# Reading a nanobody interface, one mutation at a time

Our target is a bacterial ASCH domain-containing protein: MTAQHHSVKIMWENYLKAKKEKDNEEPNEKECASWHFCNNEKDANELAELVLKGIKRATASLYDGYAFEDQSIPEVGNHSIITNWEGVGQCIIKTIKIDVVAFKDVTAEFAKTEGEGDQSLDYWRRGHWKFFSEEKKMMNEEPTEDMLVVCEEFEIVYK

Our starting nanobody is: EVQLVESGGGLVQPGGSLRLSCAASGRTFIISLVGWFRQAPGKGRELVASIYVGSGRTYYPDSVEGRFTISRDNAKRMVYLQMNSLRAEDTAVYYCAALGRRRSPGDEPYWGQGTQVTVSS

Predicted structure:
């Protein structure tokens, strides 16, 4: 079975150790999700690099997907370990802002914060309309300008 | 990379049943949503069932509601479509498709090669 790459556990342990020493308190986080962006090697590695460079500081997803997976949307304070395609830990991010807005209301500022492509709202809208529409089709629904988008902003807290 | 391979298609009489299988291989842990689509000659592909592999939540259009059931076996990396009370209009090539978790713009759905289902006397 695909096992978590050992670098992920090491990175998390090192982060908790550093946080305990700095804050002089016992960490109560025992686990942290790890994942990579995208569904192909090239893009997954490129987006991880954009995060490491501080260029990509946000991500967006379809609100209805969380409900159908019986999952809560991300919350401020959540940690994630971003990996490359091979699963090697690259950094730890912390969610700092969550907004749920209609697709039509996503701002140019958010698109720039997400940091992909030319960082324009037009680029953001074309790409996100396409891939949200694919998910909507599997729900037997039509995409609309009012479909809700989870706009998640994050910062690097380790490495 | 994920590969999807459909099987279980064939010739069946009206009123009969058929079970399709979609076998996933490769990096299957990234898959979050699997759908079955069908395409009759000269028509577009249409969704007939979908399932979120984590929660097990399912979705069906009206045309197949009550007759088709999608299910999954995550340990075997399989998704199934049980088709009952088949009608001539169910004749089509059936495809499974998968969407990954944590998608970004530019990601494409994964598609299988399709399996033919023919409902005829």
């Amino acid at each position: 079975m695909t096992a978590q790459h050992h670098s992920v556990k090491i990175m998390w342990e090192n982060y908790l150790k550093a946080k305990k020493e700095k804050d002089n308190e016992e960490p109560n986080e025992k686990e942290c999700a790890s994942w990579h962006f995208c569904n192909n090697e090239k893009d997954a590695n490129e987006l991880a690099e954009l995060v490491l460079k501080g260029i990509k500081r946000a991500t967006a997803s379809l609100y209805d997907g969380y409900a159908f997976e019986d999952q809560s949307i991300p919350e401020v304070g959540n940690h994630s370990i971003i990996t490359n395609w091979e699963g090697v830990g690259q950094c730890i991010i912390k969610t700092i802002k969550i907004d749920v807005v209609a697709f039509k209301d996503v701002t140019a500022e958010f698109a720039k914060t997400e940091g992909e492509g030319d960082q324009s709202l037009d680029y953001w809208r074309r790409g996100h309309w396409k891939f949200f529409s694919e998910e909507k089709k599997m729900m037997n629904e039509e995409p609309t300008e009012d479909m809700l988008v989870v706009c998640e902003e994050f910062e690097i807290v380790y490495k | 990379e994920v590969q999807l391979v459909e099987s279980g298609g064939g010739l069946v009489q009206p009123g009969g049943s058929l079970r399709l299988s979609c076998a996933a291989s490769g990096r299957t842990f990234i898959i979050s949503l699997v759908g079955w689509f069908r395409q009759a000659p000269g028509k577009g592909r249409e969704l007939v069932a979908s399932i979120y592999v984590g929660s097990g939540r399912t979705y069906y259009p009206d045309s197949v509601e009550g007759r088709f059931t999608i299910s999954r076996d995550n340990a075997k990396r399989m998704v199934y479509l049980q088709m009952n009370s088949l009608r001539a209009e169910d004749t089509a090539v059936y495809y499974c498709a998968a969407l990954g978790r944590r998608r970004s713009p530019g990601d494409e759905p994964y598609w299988g090669q399709g399996t033919q289902v023919t409902v005829s006397s």

The site includes a target loop from Trp35 to Asn40, a helical patch at Phe68 and Glu69, and a helix carrying Phe131, Glu134, Glu135, Met138 and Met139. Numbering is sequential along each chain and follows no antibody scheme.

Nothing here is measured in a lab: both the structures and the effects come from computed predictions. Each trial makes one mutation in the incumbent, the best design so far, and is compared with it.

## 1. A97V

We begin at the base of the binder's CDR3, where Ala97 only grazes the target's Met138. Valine here is expected to enhance affinity, and becomes part of the incumbent.

Val97 also makes only light contact, and the binder's Phe37 stops packing on the target's Lys137. A little more hydrophobic bulk may fill space or steady the loop, but the contacts don't establish why it helps.

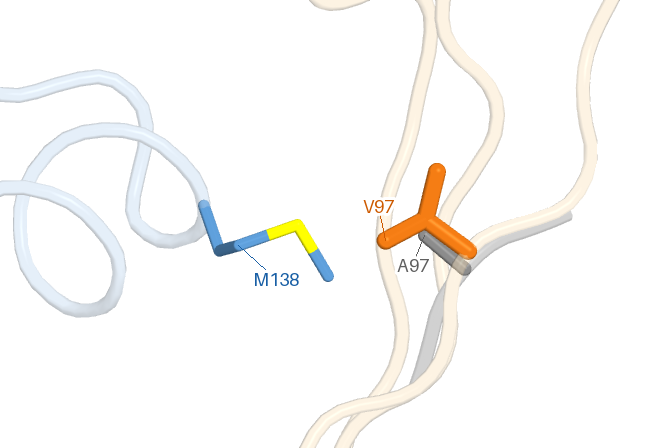
A97V beside the target's Met138, with the old side chain in gray, the new one in orange and the target in blue. Here and below, any dashes link polar atoms that lie close in one sampled model; some don't hold up in repeat predictions, and the text doesn't count them.

## 2. V97F

Now Val97, with its light touch on the target's Met138, becomes phenylalanine. This is expected to reduce affinity sharply, so valine stays.

The ring does pack on Met138, and the binder's Glu108 gains a backbone hydrogen bond to the target's Asn39. More contact need not mean a better fit: the ring probably crowds its neighbors.

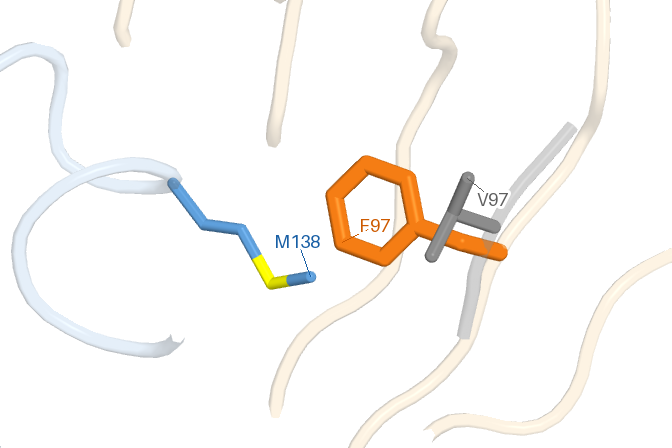
V97F beside the target's Met138.

## 3. Y59M

In the binder's CDR2, Tyr59 rests against the target's Phe68 and Met139. Changing it to methionine is expected to enhance affinity, and we carry it forward with Val97.

Met59 keeps both partners, though the binder's Ser55 loses a backbone hydrogen bond to the target's Glu69. A flexible, nonpolar chain may settle onto this greasy patch more easily than a rigid ring.

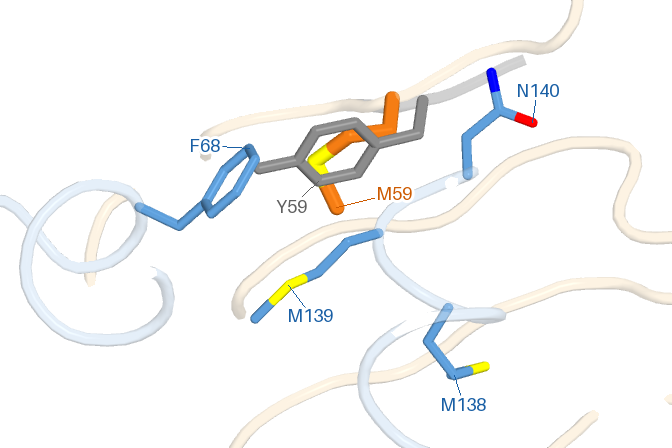
Y59M with the target's Phe68, Met138, Met139 and Asn140.

## 4. S50D

Ser50, in the binder's CDR2, hydrogen-bonds to the backbone of the target's Met138. With aspartate, the expectation is a large reduction in affinity. We keep serine.

Asp50 touches Met138 without the hydrogen bond, and the binder's Tyr60 loses its backbone bond to the target's Asn140. A charged aspartate cannot donate a hydrogen bond as serine does, and burying it beside methionine is probably costly.

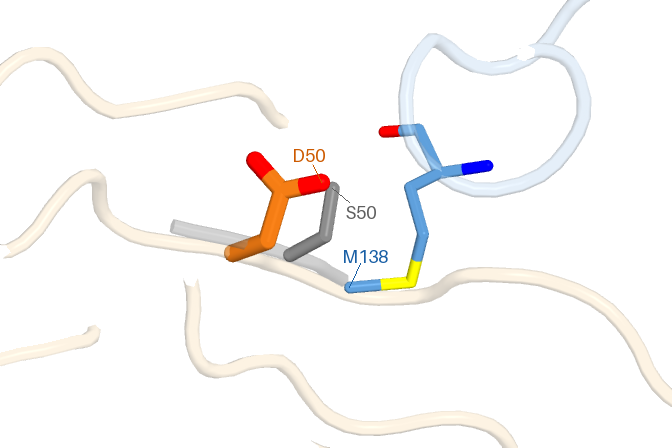
S50D beside the target's Met138.

## 5. R102G

The binder's Arg102, in CDR3, packs on the target's Trp35 and makes a backbone-to-backbone hydrogen bond with Cys38. Glycine is expected to reduce affinity, and is set aside.

Gly102 loses both interactions and merely brushes the target's Ser61. The binder's Arg103 now packs on Trp35, abandoning the target's Phe131 and Glu134. Removing one side chain seems to let the loop rearrange, at a neighbor's expense.

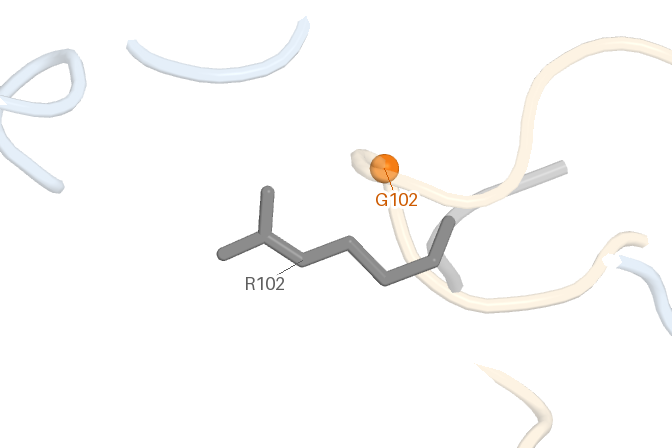
R102G with the old binder laid onto the new pose, and no target residue near enough to draw.

## 6. V97F

We return to phenylalanine at binder position 97, now with Met59 present; the valine still just grazes the target's Met138. Once again the mutation is expected to reduce affinity, though less severely, and valine remains.

Phe97 packs on Met138, as does the binder's Pro109, and backbone hydrogen bonds to the target's Glu69 and Asn39 appear elsewhere. The same direction in both backgrounds suggests a size limit.

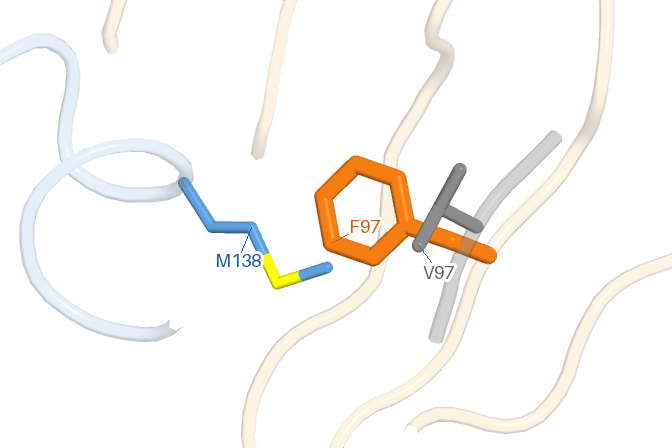
V97F in the Met59 background, beside the target's Met138.

## 7. Y52E

Next, glutamate replaces Tyr52, a CDR2 ring that packs on the target's Phe68 and Glu69. Affinity is expected to fall steeply, so the incumbent stands.

Glu52 retains only Phe68, and the whole pose shifts. The binder's Ser55 lets go of Phe68 and Glu69, and its Arg27 loses a hydrogen bond to the target's His36. The likely trouble is trading a broad ring for a negative charge near the target's Glu69 and Glu135.

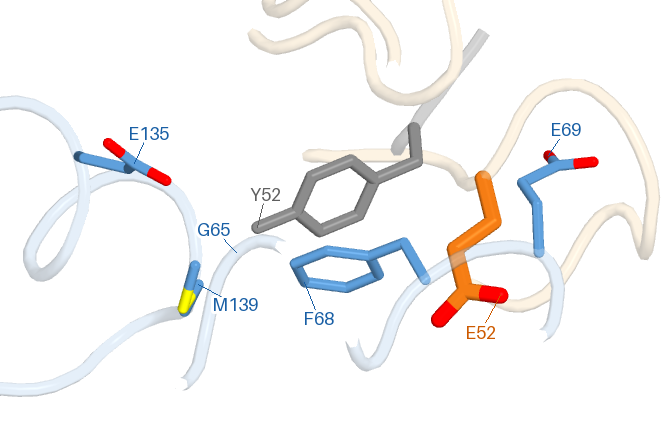
Y52E with the target's Gly65, Phe68, Glu69, Glu135 and Met139.

## 8. S55A

Nearby, the binder's Ser55 hydrogen-bonds to the backbone of the target's Phe68 and packs on Glu69. Alanine is expected to leave affinity about the same, and is not adopted.

Ala55 keeps the packing and gives up the bond. Apparently that bond is worth little, perhaps because water can replace it.

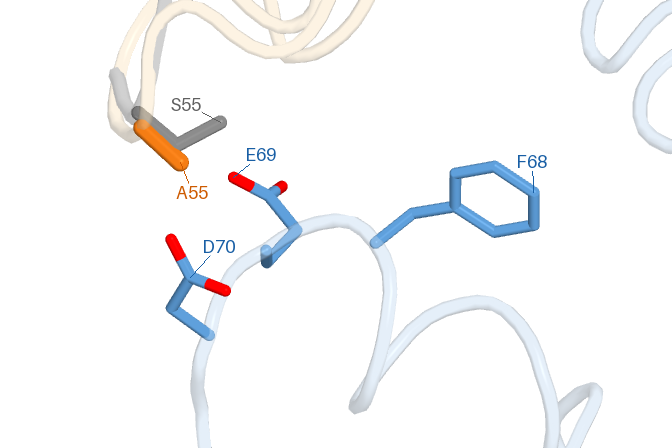
S55A with the target's Phe68, Glu69 and Asp70.

## 9. Y110F

At the end of the binder's CDR3, Tyr110 packs on the target's Asn39 and hydrogen-bonds to its backbone. Phenylalanine removes the hydroxyl, with no appreciable change in predicted affinity. Tyrosine stays.

Phe110 still packs on Asn39, while the binder's Arg57 gains a hydrogen bond to the backbone of the target's Phe68. The hydroxyl looks dispensable.

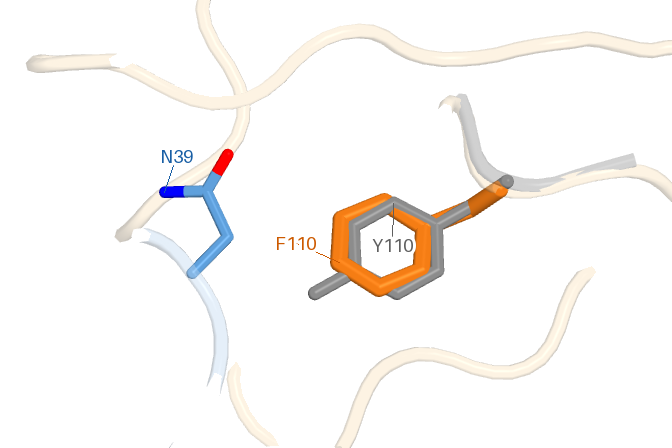
Y110F beside the target's Asn39.

## 10. Y110M

Now methionine replaces that same Tyr110, removing the ring that lies on the target's Asn39 as well. Expected affinity again holds steady, and so does the incumbent.

Met110 makes no lasting target contact. The binder's Arg57 again bonds to Phe68, and its Asp107 moves away from the target's Asn40 and Asp43. Even the ring seems to contribute little.

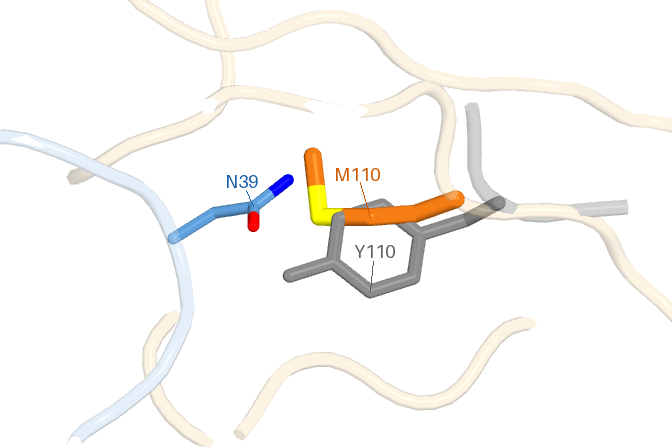
Y110M beside the target's Asn39.

## 11. R103L

The binder's Arg103, in CDR3, packs on the target's Phe131, hydrogen-bonds to its backbone and forms a salt bridge with Glu134. Leucine is expected to reduce affinity, so arginine is retained.

Leu103 packs on the target's Phe131 and Asn39, but can make neither polar interaction. New hydrogen bonds elsewhere don't compensate. This acidic helix probably favors a side chain offering both a nonpolar stem and a positive tip.

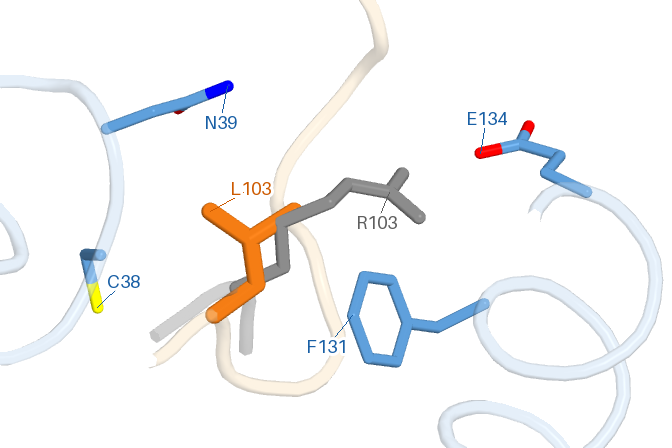
R103L with the target's Cys38, Asn39, Phe131 and Glu134.

## 12. I30N

Over in CDR1, the binder's Ile30 packs on the target's Asn39. Asparagine is expected to enhance affinity, and joins Val97 and Met59 in the incumbent.

Asn30 only skims the target's His36, Cys38 and Asn39; the new interactions are in CDR3. Binder Arg102 reaches target Phe37, binder Ser104 hydrogen-bonds to target Glu116, and binder Pro105 packs on target Tyr123. The binder's Asp107 loses its bond to the target's Asn40 but also leaves the like-charged Asp43. A polar residue may suit this loop and let CDR3 settle better.

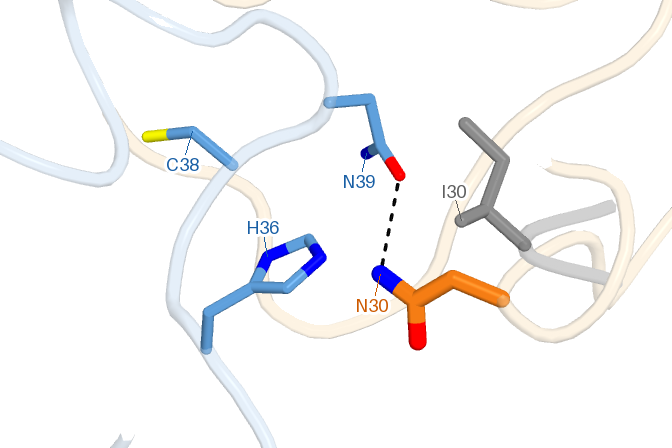
I30N with the target's His36, Cys38 and Asn39.

## 13. D107E

The binder's Asp107, in CDR3, packs on the target's Cys38 and Asn39 and hydrogen-bonds to the latter. Lengthening it to glutamate is expected to be roughly neutral, and we keep aspartate.

Glu107 preserves those contacts and adds a bond to the Asn39 backbone. The binder's Glu108 also gains a bond to Asn39, while its Arg101 loses one and its Ser104 parts from the target's Glu116. Gains and losses may simply cancel.

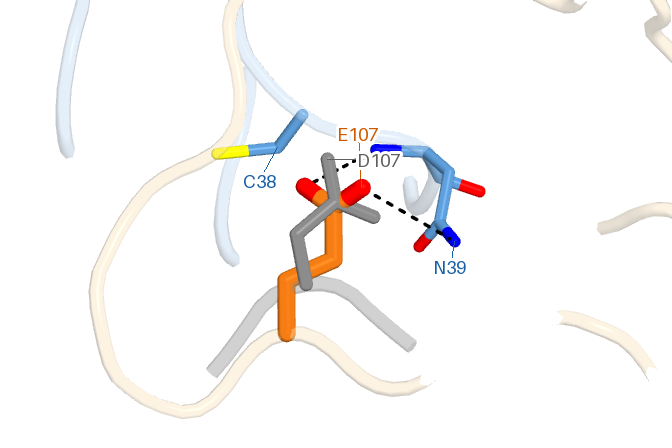
D107E with the target's Cys38 and Asn39.

## 14. V34F

Val34, in the binder's CDR1, is at the fringe of the target's Met138. Putting phenylalanine here is expected to reduce affinity, and the mutation is dropped.

The ring gets no better hold on Met138. CDR2 gains contacts with the target's Glu69 and Asp70, but CDR3 loses polar links to the target's Asn39, Glu116 and Glu135. This position usually points into a nanobody's core, so extra bulk may displace the loops.

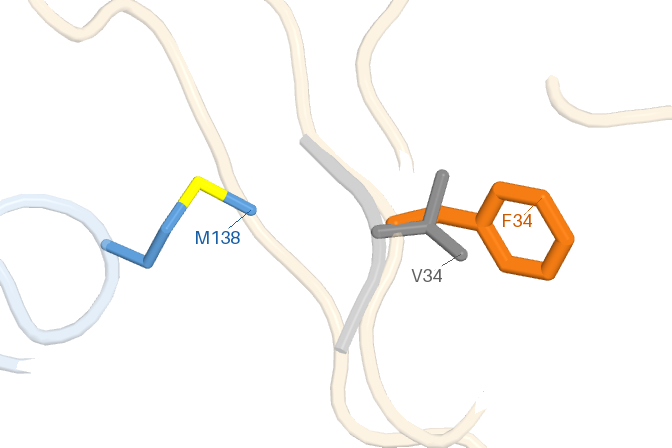
V34F beside the target's Met138.

## 15. R102V

In the incumbent, Arg102 packs on the target's Trp35 and Phe37 and keeps its backbone bond with Cys38. A valine substitution is expected to reduce affinity, leaving arginine in place.

Val102 holds only Trp35, and neighboring CDR3 residues lose links to the target's Asn39, Glu116 and Glu135. Glycine and valine both forfeit the Cys38 bond, suggesting that the long side chain helps position the backbone.

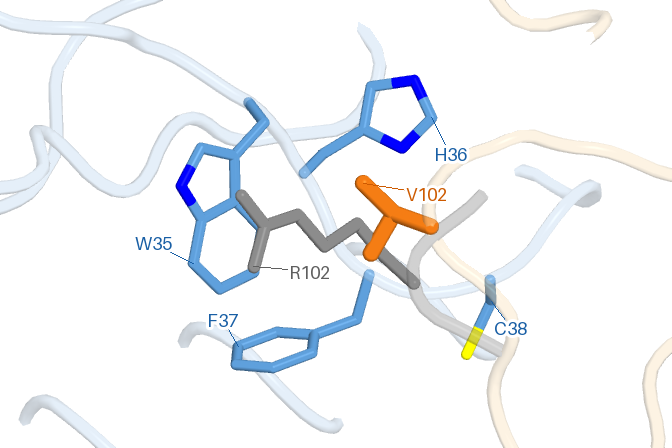
R102V with the target's Trp35, His36, Phe37 and Cys38.

## 16. R103P

The binder's Arg103 now forms salt bridges with the target's Glu134 and Glu135, besides packing on and hydrogen-bonding to Phe131. With proline, affinity is expected to drop substantially. Arginine stays.

Pro103 packs on the target's Phe131 and Phe132 but, like leucine, loses the polar interactions. The binder's Arg101 and Arg102 also lose their backbone bonds to the target's Asn39 and Cys38. Proline's rigid backbone probably adds loop distortion to the cost of the missing charge.

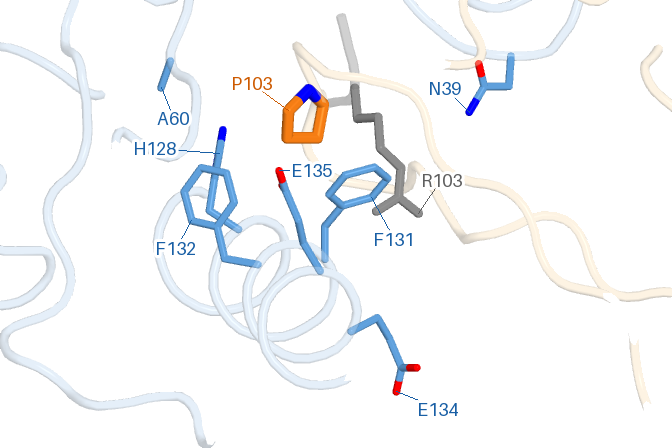
R103P with the target's Asn39, Ala60, His128, Phe131, Phe132, Glu134 and Glu135.

## What this target wants

The best design carries A97V, Y59M and I30N. Its interface is confidently predicted, and its expected affinity is far better than the start's.

Its sequence is: EVQLVESGGGLVQPGGSLRLSCAASGRTFNISLVGWFRQAPGKGRELVASIYVGSGRTMYPDSVEGRFTISRDNAKRMVYLQMNSLRAEDTAVYYCVALGRRRSPGDEPYWGQGTQVTVSS

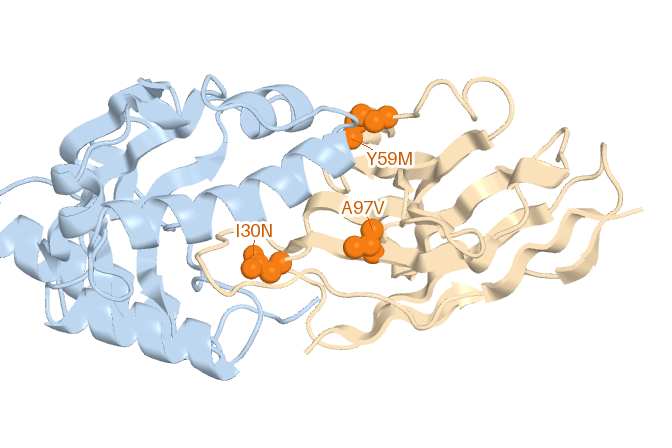
The final complex, with the target in pale blue, the binder in pale orange and the mutated side chains as orange spheres.

Around the target's Met138, the predictions favor a snug, uncharged surface: valine at binder position 97 and a small hydrogen-bond donor, serine, at 50. Against the target's Phe68, they favor tyrosine at 52 and a flexible hydrophobe, methionine, at 59.

In CDR3, they favor arginine at 102, lying on the target's Trp35 and Phe37, and at 103, spanning the target's Phe131 and the acidic Glu134 and Glu135. Beside the target's Asn39, polar asparagine is preferred to isoleucine at binder position 30. Binder positions 55, 107 and 110 tolerate the substitutions tried, even where a hydrogen bond disappears.

The predictions argue against acids at 50 and 52, bulky rings at 34 and 97, and short, uncharged replacements for either of those arginines.